User: The target is a bacterial protein containing a nitrile hydratase beta subunit domain: MASETARFKPGDRVSVRVGNPPTHYRTPMYVQGKTGRVDALWGAYPNPESLAYGGDGAPRQPLYRVEFAQKDLWGDYQGPESDKLLIDLYQNWLEPGE

The starting binder is a nanobody: QVQLVESGGGLVQAGGSLRLSCAASGAVEYLLQMTWFRQAPGKEREFVAAVHLISGETTYLPSVKGRFTISRDNAKNTVYLQMSSLKPEDTAVYYCGGSFFGFLLPSDDEDYWGQGTQVTVSS

Modelled complex:
């Protein structure tokens, strides 16, 4: 199975694209348009979004754990400023961050 | 499409043990996390334990930590919930959930759910 080359590494800042995919195989809305920091690169994995287009998960895409500050995700976050959310995101949803 | 099938529930005396199994089939290569939930009559569904299928990291409901252990057998696409020191308050239907999204925080927004297996703990 063909695999895409990783574009990011731990420590990199990345921005999550905003999209409207036809199925539930999509990045959760609350992180779309937000900037996080790459915490880990898991390797290349089949992306379930390909199933929505009749594919078989190819090419495999780099899958990252991305860290967000929860205060940056929610407008009136009432928890500690240091609270984080970590979520796995496929490379096709990520762009270089500021 | 993923199918999840729970098994291993039953009637057990307080202080006893049970091991639940959740076998996954279908498009299992897309699963990133598997989770156990439970629901007692008249209560909302409650998170119990989760395992991240790439890293092996686990998370537990505080009231079961130290008594329950979640584990996985990747070759069989199966996760287990080893329950020990069972109490009547653990009585519930236990559900297996599977997700194409991996989170460190508990989530009740699973992509797939099993049918459930009953656990009854008598005093």

Where do they meet?

Model: The binder's CDR1 lies against the target's P46 to G57 stretch, CDR2 covers target W42, Y45 and R65, and CDR3 runs from target Y25 and P28 to the strand carrying D88. Numbering is sequential along each chain, not an antibody scheme. Every structure and outcome here is a model's prediction, not a measurement.

User: What happens with E57->S in CDR2, plus F103->W and D111->N in CDR3?

Model: This mutant scores far below the start, which remains the working design. Originally, binder E57 forms a salt bridge with target R65, F103 rests on target I87, and D111 grazes target H24. The mutant cannot be placed reliably, so its contacts are unknown and no single change takes the blame.

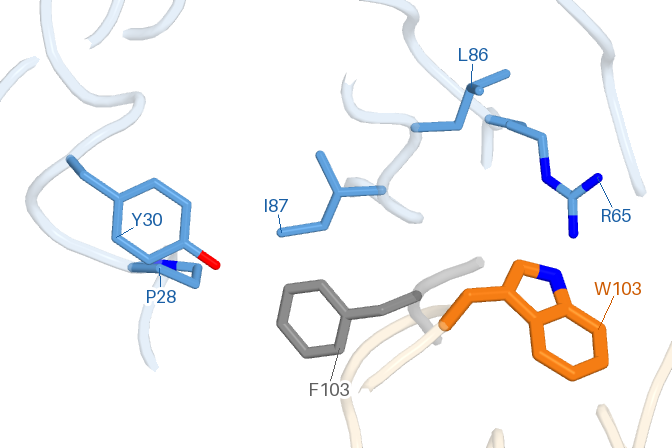
F103->W overlaid on the earlier pose, with the old side chain gray, the new one orange, and target P28, Y30, R65, L86 and I87 blue. In every panel, a dashed line is a polar contact in that particular model; a bond that most other predictions lack is treated as absent in the text.

User: And F101->H, in CDR3?

Model: It scores about level and is not kept. Phenylalanine lies against target R26 and P28. Histidine still meets P28 and hydrogen bonds to the R26 backbone, while its own backbone bonds to that of target D88. The polar gains may just offset the lost packing.

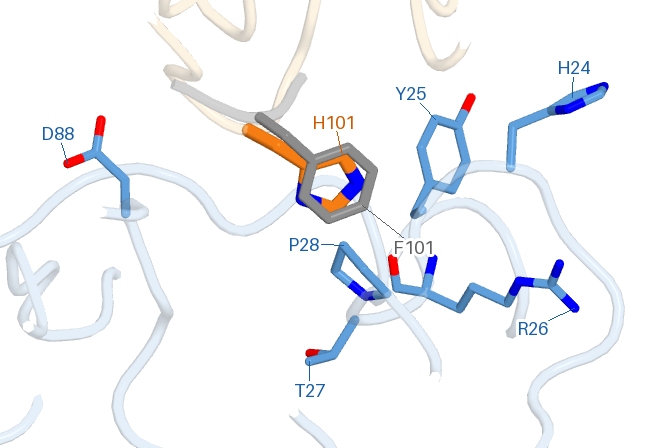
F101->H beside target R26, P28 and D88.

User: What about its neighbor, G102->L?

Model: The modelled interaction gets much weaker. Glycine makes a backbone-to-backbone hydrogen bond with target D88, whereas the mutant has no dependable pose. So close an approach probably leaves no room for leucine.

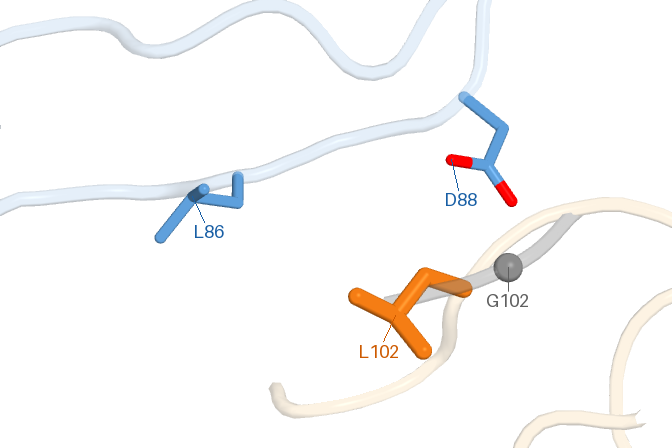
G102->L near target L86 and D88.

User: How does P106->R in CDR3 do?

Model: It scores above the start and becomes the working design. Proline has no consistent contact, and arginine only brushes target Y30. Elsewhere, binder F101 gains target T27, and binder F103 moves from target I87 to W42 and R65. Replacing the rigid proline may let the loop settle differently.

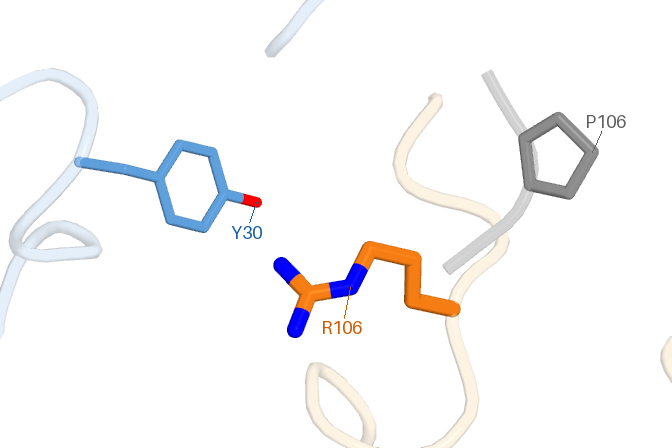
P106->R near target Y30, with the old binder overlaid on the new pose.

User: What does F101->H do with R106 present?

Model: Now the modelled interaction gets stronger, and H101 is kept. Phenylalanine contacts target R26, T27, P28 and I87; histidine retains P28 and I87 and hydrogen bonds to the R26 backbone. Since the same change made no real difference earlier, its value seems to depend on the surrounding loop.

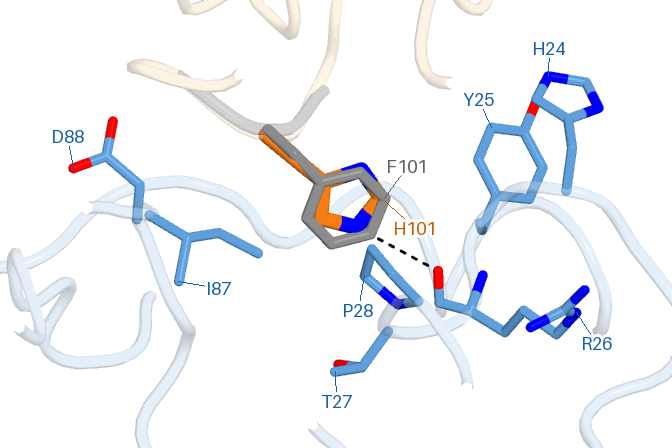
F101->H among target R26, T27, P28 and I87.

User: And I54->P, in CDR2?

Model: That mutant scores below the working design. Both residues sit against target W42 and Y45, so the contacts don't explain the drop. Proline may constrain the backbone awkwardly or cover those rings less well.

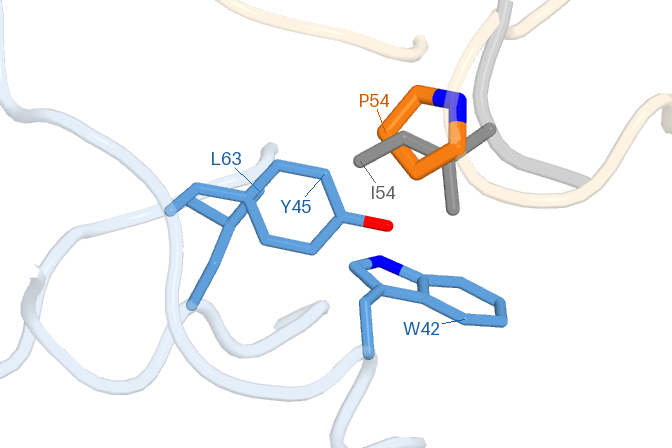
I54->P with target W42, Y45 and L63.

User: What about L32->I in CDR1, with F103->G and D111->R in CDR3?

Model: Together they score above the working design, and all three carry forward. Binder position 32 keeps target L63 but lets go of D88. F103 had leaned on target W42, R65, L86 and D88, while glycine only skims L85 to I87. Position 111 has no stable contact before or after.

Elsewhere, binder A27 and F100 gain target L51, and the F100 backbone bonds to target Y90. Binder Y30 loses its bond to target D56, and binder H101 and L104 lose target I87 and L85, respectively. The binder may be seating itself better overall, but no one change can be credited.

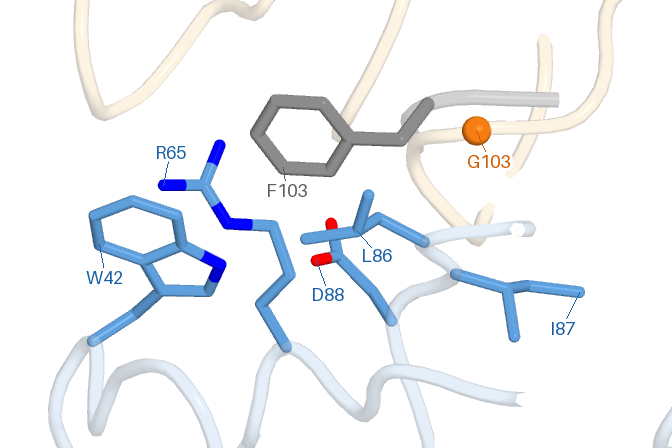
F103->G with target W42, R65, L86, I87 and D88.

User: What does E57->S do alone?

Model: The modelled interaction is essentially unchanged, and E57 stays. Serine gives up the salt bridge to target R65, while binder Y112 gains a hydrogen bond to target Y25. Either the bridge contributes little or the new bond makes up for it.

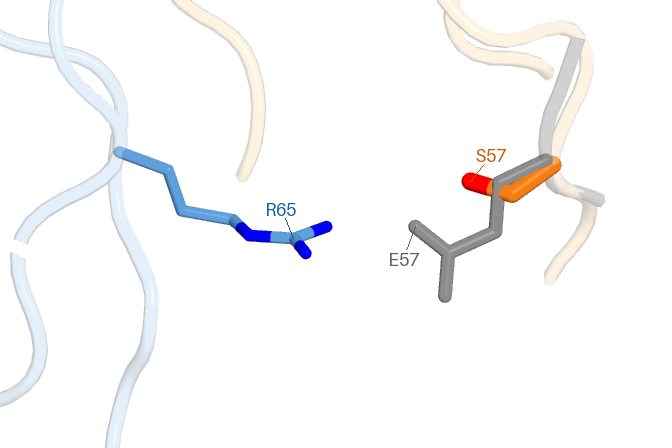
E57->S opposite target R65.

User: And E110->N, in CDR3?

Model: This one scores below the working design. Glutamate forms a salt bridge with target R26 and a hydrogen bond to the target H24 backbone. Asparagine holds neither, and binder R106 also loses its contact with target W74. The shorter, neutral side chain probably lacks the reach and charge this spot favors.

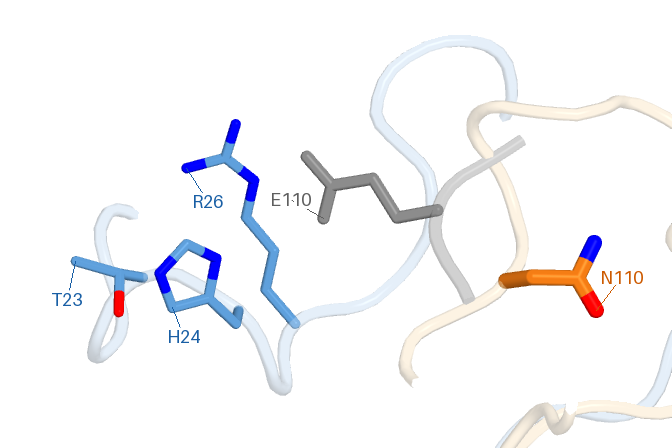
E110->N near target T23, H24 and R26.

User: How does F100->Y in CDR3 fare?

Model: The modelled interaction gets weaker. Phenylalanine nestles among target Y25, P48 and L51. Tyrosine keeps the first two and the backbone bond to target Y90, but both it and binder A27 lose L51. The added hydroxyl may fit poorly in this largely nonpolar patch.

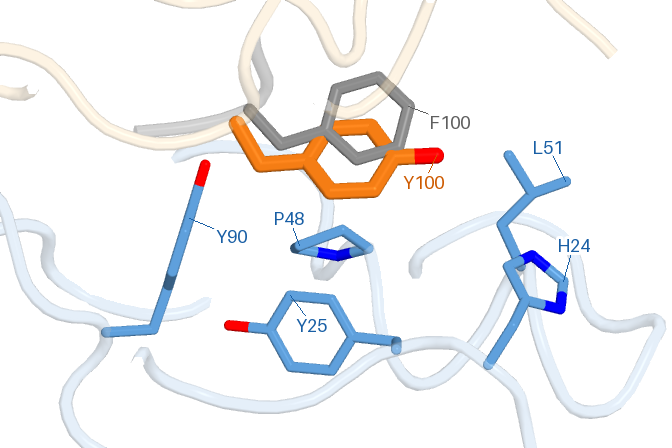
F100->Y among target Y25, P48, L51 and Y90.

User: What about S55->G, in CDR2?

Model: It scores on a par with the working design and is not adopted. Serine rests on target W42, which glycine hardly reaches. Binder Y30 regains its bond to the target D56 backbone, while binder A27 loses target L51. The serine side chain seems to matter little.

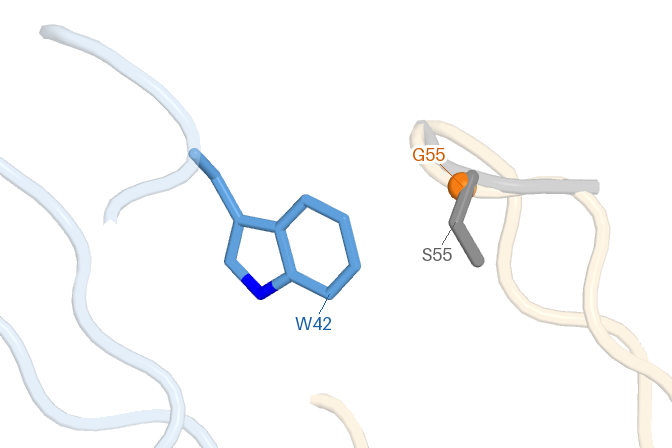
S55->G beside target W42.

User: And H52->I, in the same loop?

Model: The mutant scores below the working design. Histidine lies against target W42 and hydrogen bonds to target D88; isoleucine has only a glancing contact with D88. A flat, polar ring can serve both an aromatic and an acidic neighbor, which likely explains the preference.

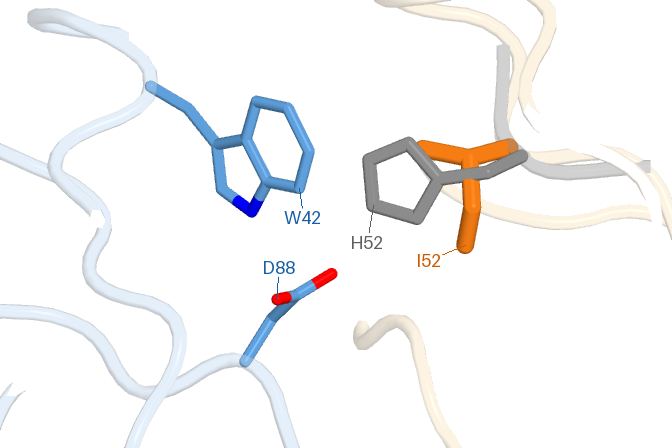
H52->I with target W42 and D88.

User: What comes of Y30->K in CDR1, with D109->W and E110->Y in CDR3?

Model: The modelled interaction becomes far weaker. Binder Y30 spreads across target P46, N47, P48, L51 and G57 and hydrogen bonds to the G57 backbone; lysine keeps only L51. At binder position 109, tryptophan trades a hydrogen bond to the target's own Y30 for wider packing over target P28, M29 and Y30. Y110 loses glutamate's links to target H24 and R26, and binder A27 and R106 lose target L51 and W74. The losses at 30 and 110 are both plausible causes, but they are not separated here.

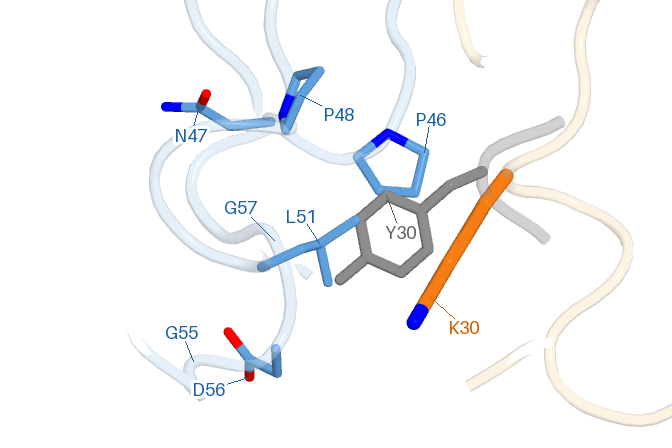
Binder Y30->K against target P46, N47, P48, L51 and G57.

User: How about Y30->R and I32->K in CDR1, with F100->L in CDR3?

Model: That combination scores far below the working design. Of tyrosine's partners, arginine retains only target L51. K32 keeps target L63 and adds Y45, while L100 holds target P48 and the Y90 bond but loses Y25 and L51. Binder A27 and R106 again lose L51 and W74. Removing two rings around target P48 may be costly, as may placing a charge beside L63.

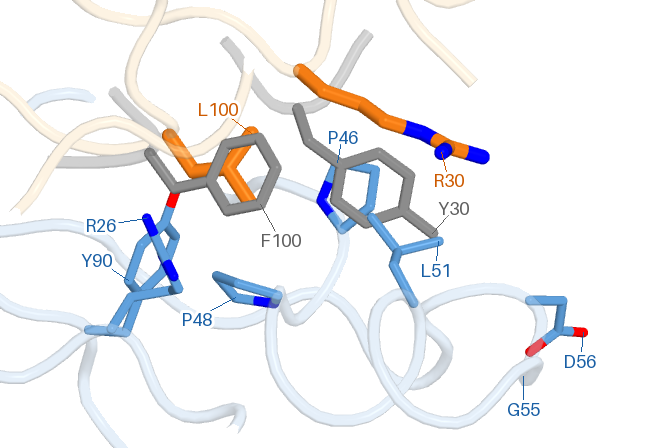
Binder Y30->R and F100->L with target P46, P48, L51 and Y90.

User: What does G102->I do?

Model: It makes the modelled interaction much weaker. Glycine's backbone hydrogen bonds to target D88, and with isoleucine no trustworthy pose emerges. As with leucine, the likely problem is bulk where the two backbones meet.

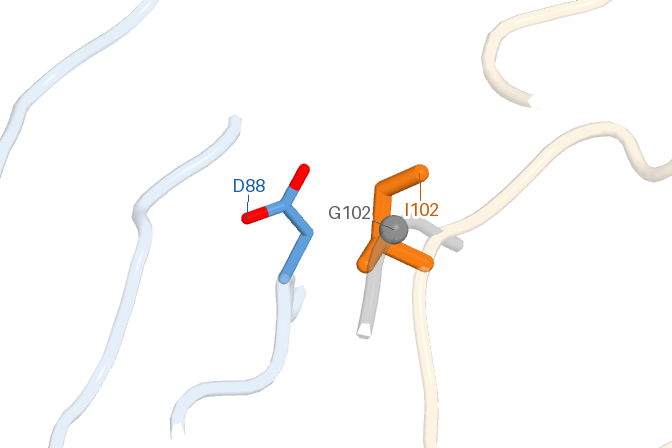
G102->I next to target D88.

User: And Y30->I in CDR1, with G103->D and R106->N in CDR3?

Model: This mutant scores far below the working design. Isoleucine keeps target P46 and L51 but loses N47, P48 and G57, including the hydrogen bond. D103, like glycine, touches the target only lightly. R106 had rested on target Y30 and W74, and asparagine holds neither. Binder E29 gains target P46, but binder A27 loses target L51 and binder D109 loses target Y30. Both loops shed contacts, so the cause cannot be pinned on one change.

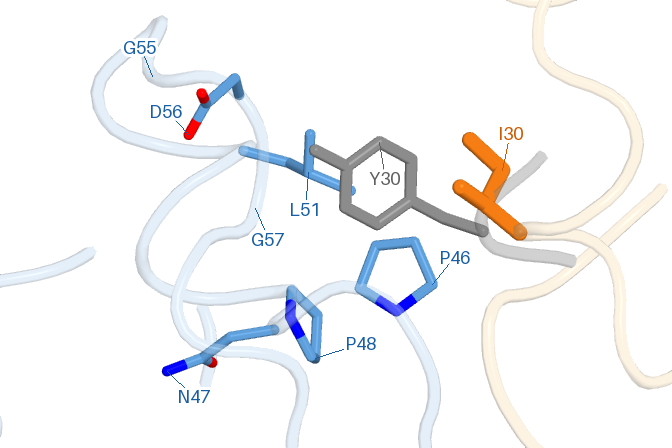
Binder Y30->I against target P46, N47, P48, L51 and G57.

User: Which design comes out best overall?

Model: The one carrying L32->I, F101->H, F103->G, P106->R and D111->R. It scores far above the start, with a confidently predicted interface: QVQLVESGGGLVQAGGSLRLSCAASGAVEYLIQMTWFRQAPGKEREFVAAVHLISGETTYLPSVKGRFTISRDNAKNTVYLQMSSLKPEDTAVYYCGGSFHGGLLRSDDERYWGQGTQVTVSS

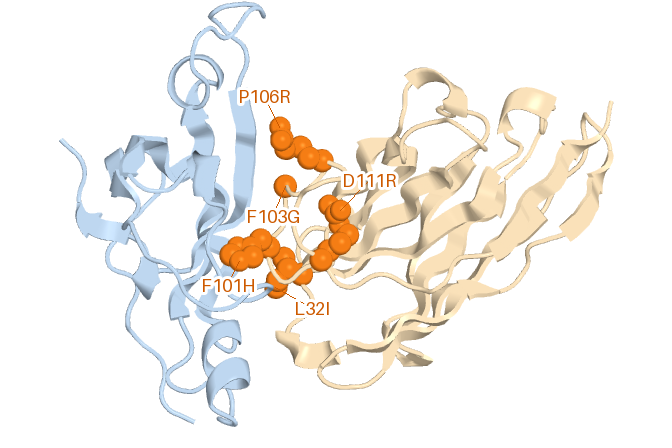
The final complex, with the target pale blue, the binder pale orange and side chains that differ from the start as orange spheres.

User: What does this target want from a binder?

Model: Judging by single changes, the predictions favor glycine at binder 102 against target D88, histidine at 52 between target W42 and D88, phenylalanine at 100 on target Y25, P48 and L51, and glutamate at 110 facing target R26. They also prefer isoleucine to proline at 54, arginine to proline at 106 and, once R106 is present, histidine at 101. In the best design, that histidine bonds to the target D88 backbone and rests on target Y90.

Tyrosine at binder 30 appears to anchor CDR1, though it is only ever replaced alongside other changes. Likewise, I32, G103 and R111 are supported only as a group. Binder positions 55 and 57 tolerate the smaller residues tried.

The predictions argue most clearly against bulk at 102, and also against a hydroxyl on the ring at 100, losing the polar contacts at 52 or 110 and, less certainly, giving up the ring at 30.